Designing a minibinder against the acyl carrier protein AcpXL

The target is the bacterial acyl carrier protein AcpXL: MAQQVEPQVLALLERYNPKKIEVTRETALGDDLNIDSVAAMDVVMEIEDMFEIDVPINQVADLRTVGDLVDLVRRQVEKD

The starting design is a minibinder of 80 residues: QEEEEEEEEEEEEEEEEEEEENETLEELERRMQRLWRRRKRVRKKYRENPSEHLERRLARVTRRTARVFDRYKRRKRANQ

Computed backbone of the complex, before any changes:
Amino acid sequence: MAQQVEPQVLALLERYNPKKIEVTRETALGDDLNIDSVAAMDVVMEIEDMFEIDVPINQVADLRTVGDLVDLVRRQVEKD
Amino acid sequence: QEEEEEEEEEEEEEEEEEEEENETLEELERRMQRLWRRRKRVRKKYRENPSEHLERRLARVTRRTARVFDRYKRRKRANQ
Repeated sequence: MAQQVEPQVLALLERYNPKKIEVTRETALGDDLNIDSVAAMDVVMEIEDMFEIDVPINQVADLRTVGDLVDLVRRQVEKD
Repeated sequence: QEEEEEEEEEEEEEEEEEEEENETLEELERRMQRLWRRRKRVRKKYRENPSEHLERRLARVTRRTARVFDRYKRRKRANQ
């Protein structure tokens, strides 16, 4: 069940939102939140801990927006 | 014994860095996935028994994984 995925991902992303911009599903991880590849690795690692899942790194390569990340996490949670 | 394994892994990482310049997209993807798994293993060891050595090791594998990840994205785009 992917019940609490979106709120938890959004809460995690607040640590990466020092400018306190409004975060929506269309918010760009790189362009809007300045999450580079190293930071993205950290975010995914924290997500793997939070949801006890394994995230395929090649799917991370396709992520552009917060919505993409939420959807990826939901898919991995549902497969576990 | 674990020290020997870590030294062997460090030597392998140096050799892999040199190979990156000649890799095909499929080889690059395989290396990206291998580094991602290595990162997960090092992270698990660090969480179970934190140390400065494991912290530095985790930082190195994270940076290398991110660099390979960025290269994979660029090469994938170029092959489209």

The binder's second and third helices face a mostly helical site on the target. It combines hydrophobic residues (V38, M41, V44, M45, I57, V60, A61), polar S37 and N58, and acidic D42, E48, D49, D54 and D62. Every mutation below is made in the binder and compared with the working design, the best one so far. All structures and outcomes are computer predictions, and none has been checked by experiment.

1. Binder R43 rests against target M45, and binder F69 sits among target S37, I57, V60 and A61. Should R43Q with F69Y bind worse than the starting design? No, predicted binding is about the same. Both new side chains keep those neighbours, so a lost charge and an added hydroxyl seem tolerable together. The starting design remains the working design.

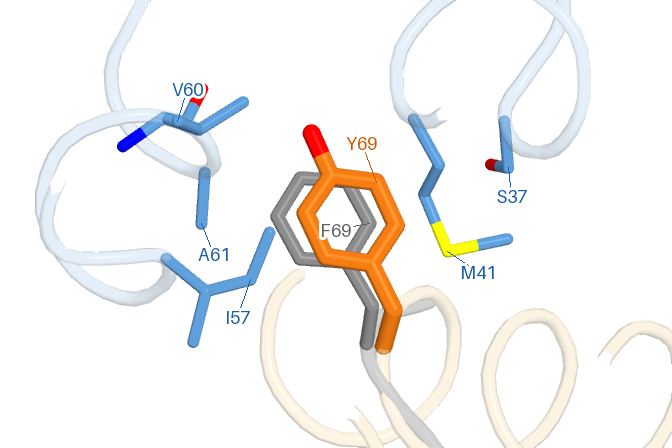
F69Y beside target S37, M41, I57, V60 and A61, with the old side chain gray, the new one orange and target residues blue. Dashes in these pictures mark polar contacts in a single prediction; the discussion ignores those that don't recur across predictions.

2. Binder K40 forms salt bridges with target E48 and D54. Is K40V an improvement? No, modelled binding is neither better nor worse, and we leave it behind. The short, uncharged valine makes no lasting contact with the target, which suggests those bridges add little, perhaps because water competes for exposed charges.

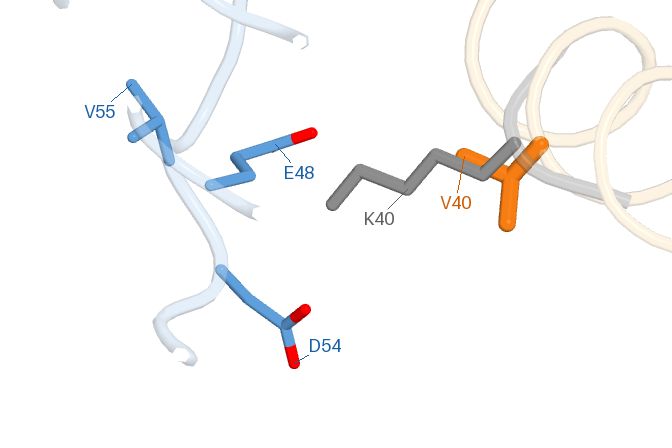
K40V with target E48, D54 and V55.

3. Binder S51 lies in a loop without a regular target partner, while binder Y72 touches target A61. Do S51G and Y72F improve binding or spoil it? They are predicted to improve it, and both enter the working design. G51 stays clear of the target and F72 still meets A61, so the contacts don't explain the gain. Phenylalanine may suit alanine's methyl group, or glycine may ease the loop, but this round cannot separate them.

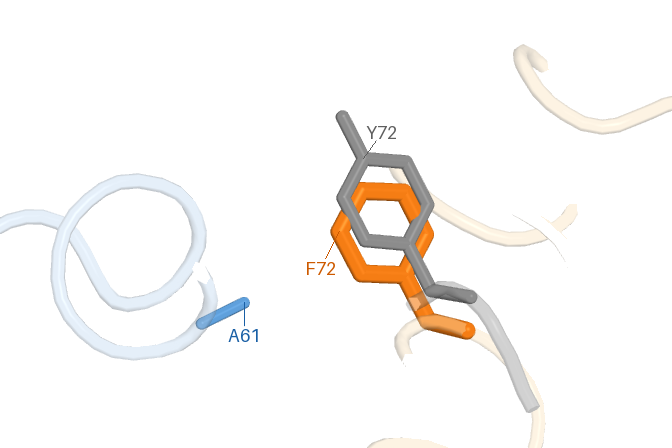
Y72F next to target A61.

4. Binder R39 pairs with target D42 and leans on target M45. Should R39F weaken binding? No, it is expected to strengthen it, and we carry it forward. The salt bridge goes, but the ring touches both M41 and M45 on the target. Flexible methionine side chains fit well around aromatic rings, and covering them is probably worth more here than the charge pair.

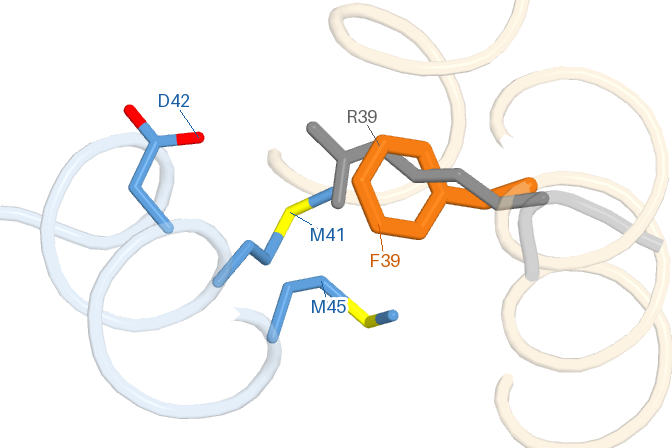
R39F with target M41, D42 and M45.

5. Binder K40 now touches target M45 as well as bridging to E48 and D54, and binder F69 still meets target S37, I57, V60 and A61. Does K40R with F69Y make a better binder? No, the prediction is far worse, so both are dropped. Y69 keeps its neighbours, R40 loses only D54, and binder K73 loses a hydrogen bond to target S37. These modest shifts hardly explain the fall. F69Y was tolerated in round 1, but in a different sequence, so neither mutation can take the blame alone.

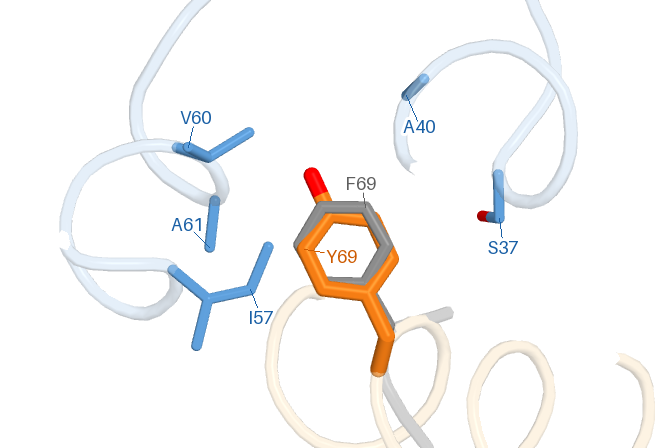
F69Y among target S37, A40, I57, V60 and A61.

6. Binder T62 lies against target V38. Does T62I help or hurt? It seems to do neither in the model, and T62 stays. Isoleucine reaches target M41 as well as V38. Binder A66 also meets M41, and binder Q33 and W36 gain hydrogen bonds to target N58 and the V55 backbone. However, binder F39 loses M41 and binder K73 loses S37, so the gains and losses may cancel.

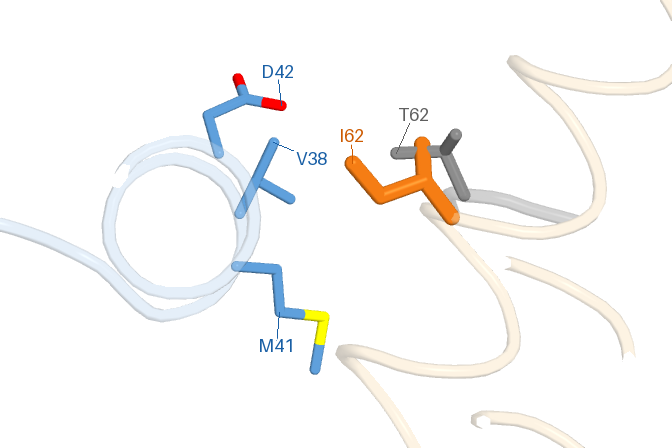
T62I with target V38, M41 and D42.

7. Binder E29 touches and hydrogen bonds to target N58, while binder R43 contacts target M45 and now bridges to D49. Should E29Q with R43H bind worse? No, computed binding is about level, and the working design stands. The new residues still touch N58 and M45, and binder F72 reaches N58 too. The hydrogen bond and the bridge disappear, as does binder K40's bridge to target D54, so none of these looks essential.

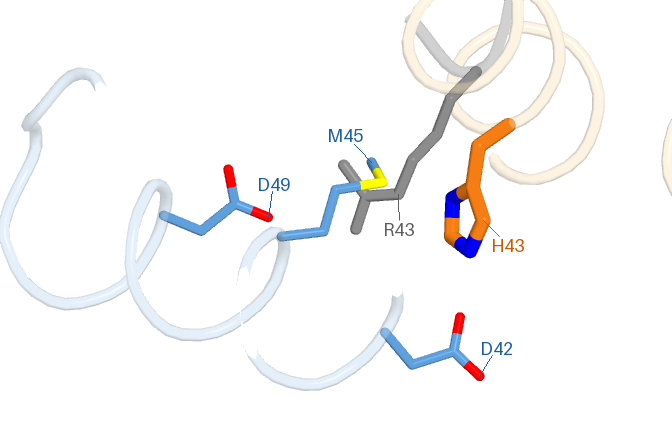
R43H with target D42, M45 and D49.

8. Binder A66 only grazes target S37, V38 and M41, and binder R77 has no settled contact. Are A66D and R77H an improvement? No, they bring a large predicted regression and are discarded. D66 hydrogen bonds to S37 and presses on V38, while H77 brushes target A61 and D62. Binder D70 loses its bond to S37, and salt bridges shift along the second helix. Placing a carboxylate against hydrophobic V38 is plausibly costly, though removing a positive charge near an acidic target could also contribute.

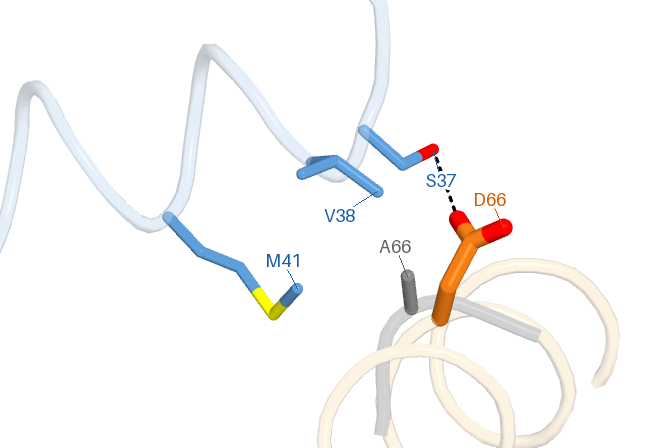
A66D with target S37, V38 and M41.

9. Binder R43 contacts target M45 and D49, and binder D70 hydrogen bonds to target S37. Do R43E and D70E tend to improve or spoil binding? Neither, by the prediction, so we keep the old residues. E43 retains M45 without the salt bridge, and E70 keeps its bond while fitting against S37. The binder's K40 and K73 lose their links to target D54 and S37. Even a charge reversal at 43 seems tolerable in this pair, perhaps because the side chain's carbon stem still covers M45.

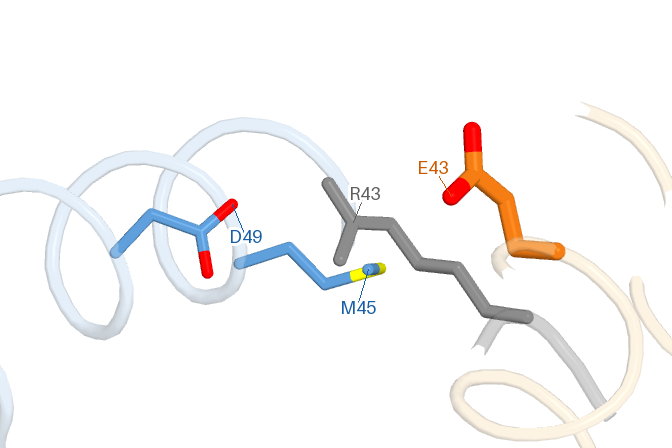
R43E with target M45 and D49.

10. Binder R43 again starts out touching target M45 and paired with D49. Should R43K bind worse than the working design? No, it is predicted to bind better, and it is adopted. Lysine keeps M45 and bridges to target D42 instead. Binder F72 gains target N58, while binder K40 lets go of D54. Glutamine, histidine and glutamate also kept M45 without a gain, albeit alongside other mutations, so the benefit may come from how well lysine presents its charge to D42.

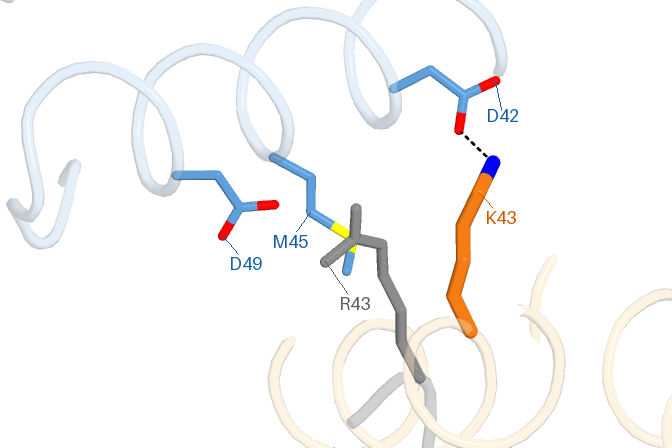
R43K with target D42, M45 and D49.

11. Binder W36 spans target M41, V44, M45 and I57, and binder T62 touches target V38. Does W36I with T62F improve matters? No, modelled binding is far worse, and we reject the pair. I36 reaches only I57, while F62 spreads across V38, M41 and D42. Binder F39 loses M41, and binder K43 leaves D42 and M45 for D49. Losing tryptophan's broad hydrophobic cover is a likely cause, although the bulky F62 may also displace its neighbours.

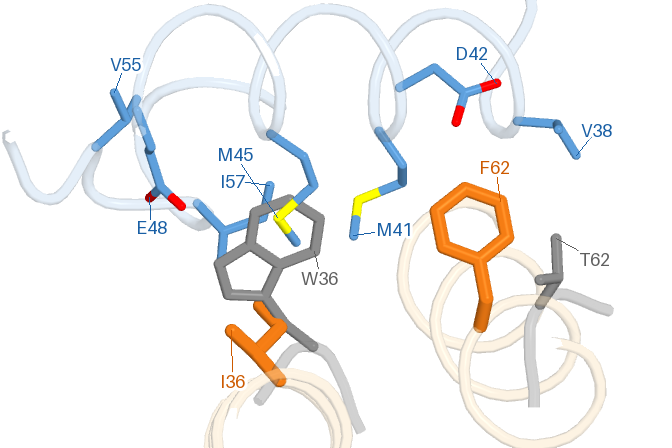
W36I and T62F with target V38, M41, D42, M45, E48, V55 and I57.

12. Binder K44 makes only glancing contact with target M45. Is K44R helpful or harmful? It is predicted to be neither, so K44 remains. Arginine settles against M45 and forms a salt bridge with target D49. Binder R47 already pairs with that aspartate, which may leave little for another positive charge to add.

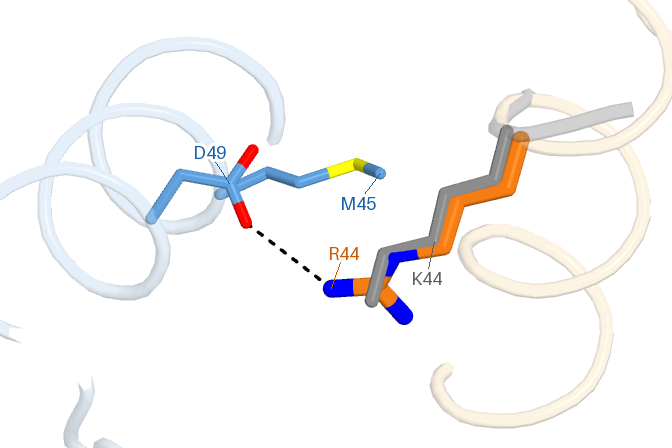
K44R with target M45 and D49.

13. Binder Q33 skims target I57 and N58. Should Q33I reduce binding? No, we expect about the same, and the working design is unchanged. Isoleucine only skims I57 in turn, and probably sits too far out for its hydrophobic surface to count.

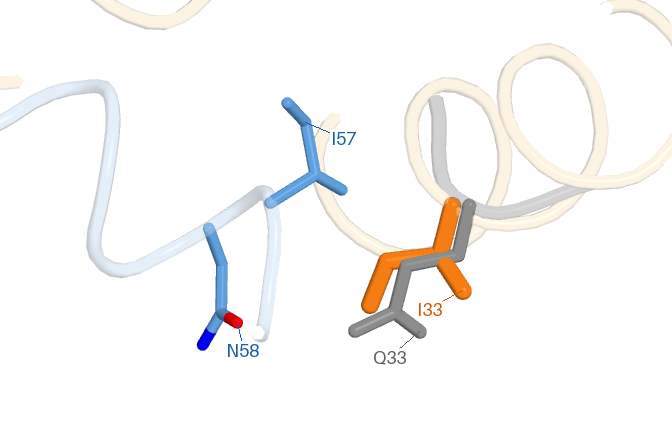
Q33I with target I57 and N58.

14. Binder F39 rests on target M41, and the binder's terminal Q80 lightly touches target D62. Do F39L and Q80T give an improvement? No, predicted binding is worse, and neither is kept. L39 contacts target M45 instead of M41, and T80 has no consistent partner. Together with round 4, this hints that position 39 benefits from an aromatic ring reaching M41, though Q80T may share the cost.

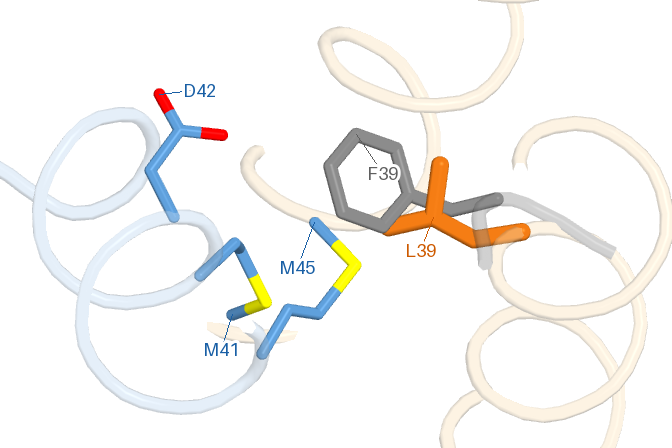
F39L with target M41, D42 and M45.

15. The binder's own E48, distinct from the target's E48, has no stable contact across the interface. Does E48R improve or spoil binding? The model suggests neither, and we pass it over. Arginine finds no partner either, so positive charge in this spot seems to do little, even against an acidic target.

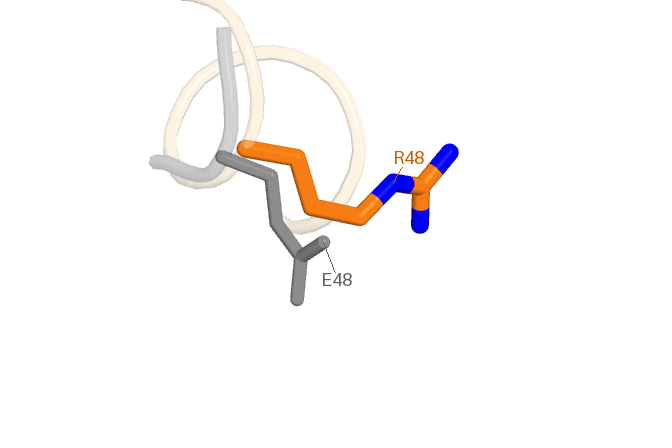
E48R on the binder, with no target residue near enough to draw.

16. Binder K73 touches target A61, and binder K76 lies against target D62 in a salt bridge. Should K73Q with K76Y bind worse? No, the prediction is about even, and both lysines stay. Q73 keeps A61 and hydrogen bonds to its backbone, Y76 touches D62 without the bridge, and binder R77 bonds to the backbone of target L63. The new hydrogen bonds may offset the lost charge pair, or all may be minor.

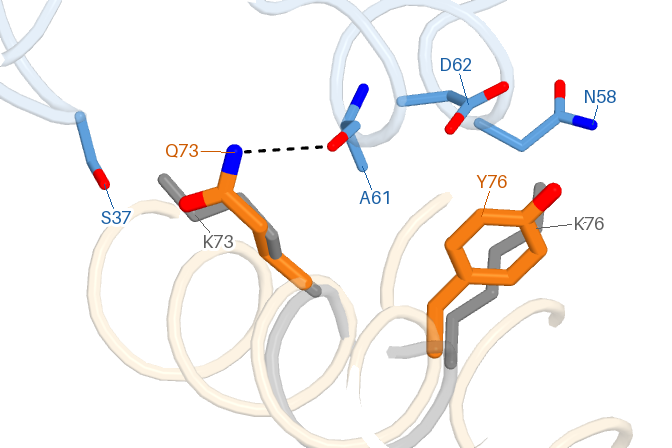
K73Q and K76Y with target S37, N58, A61 and D62.

17. Binder K73 still sits against target A61. Is K73I an improvement? No, computed binding is much the same, so it is not retained. Isoleucine touches A61 as lysine did, which suggests that this contact needs no particular charge.

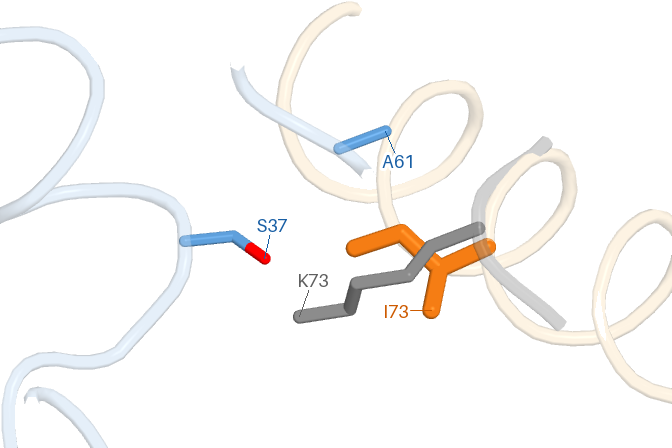
K73I with target S37 and A61.

18. Binder A66 is in faint contact with target S37, V38 and M41. Does A66S help or hinder? It is predicted to do neither, and alanine stays. Serine makes the same light contacts, so a small polar group appears to fit. This is consistent with aspartate's size or charge being a problem in round 8, without proving it.

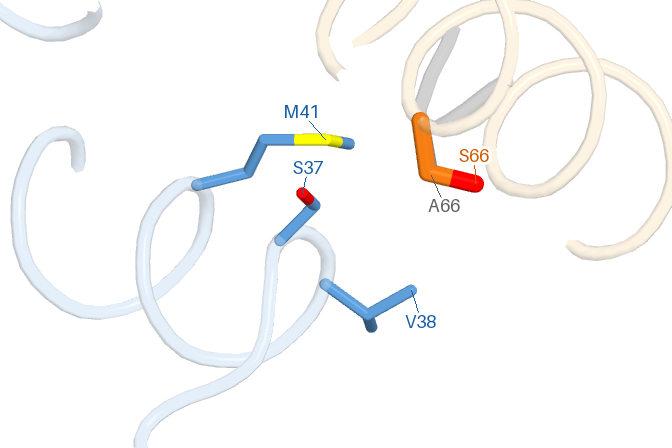
A66S with target S37, V38 and M41.

The best design overall comes from round 10 and carries R39F, R43K, S51G and Y72F. It is predicted to bind far better than the starting design, with a confidently modelled interface.

Its sequence is: QEEEEEEEEEEEEEEEEEEEENETLEELERRMQRLWRRFKRVKKKYRENPGEHLERRLARVTRRTARVFDRFKRRKRANQ

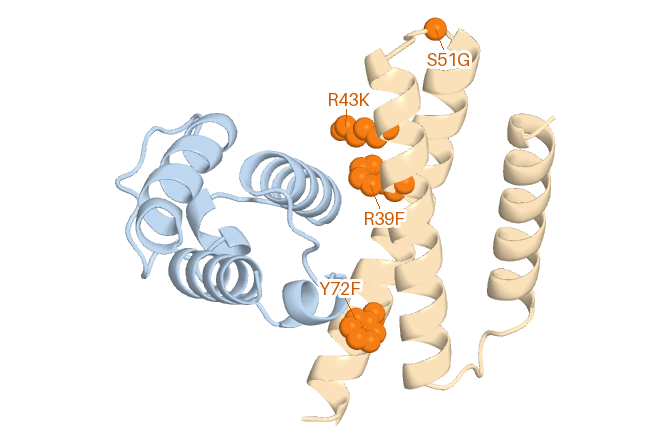
The final complex, with the target pale blue, the binder pale orange and the side chains that differ from the start shown as orange spheres.

So what does AcpXL want from a binder? The predictions favor aromatic cover for its hydrophobic patch. Binder W36 spans target M41, V44, M45 and I57, and binder F39 adds to the cover on M41. Binder F69 sits among target S37, I57, V60 and A61, with F72 beside N58 and A61. Binder M32, T62 and T65 complete the surface against target I57, V38 and M41 respectively, though only 62 was varied.

Among the charges, the predictions favor lysine at binder position 43, lying over target M45 and paired with D42. The salt bridges from binder K40 and K76 look replaceable, and extra positive charge at 48 or extra hydrophobicity at 33 and 73 brings no predicted gain. Small residues, alanine or serine, suit position 66.

The warnings all come from paired mutations, so they are less sure. The predictions argue against smaller aliphatic residues in place of the rings at 36 and 39, a bulky ring at 62 alongside a shrunken 36, aspartate at 66 with histidine at 77, and K40R combined with F69Y.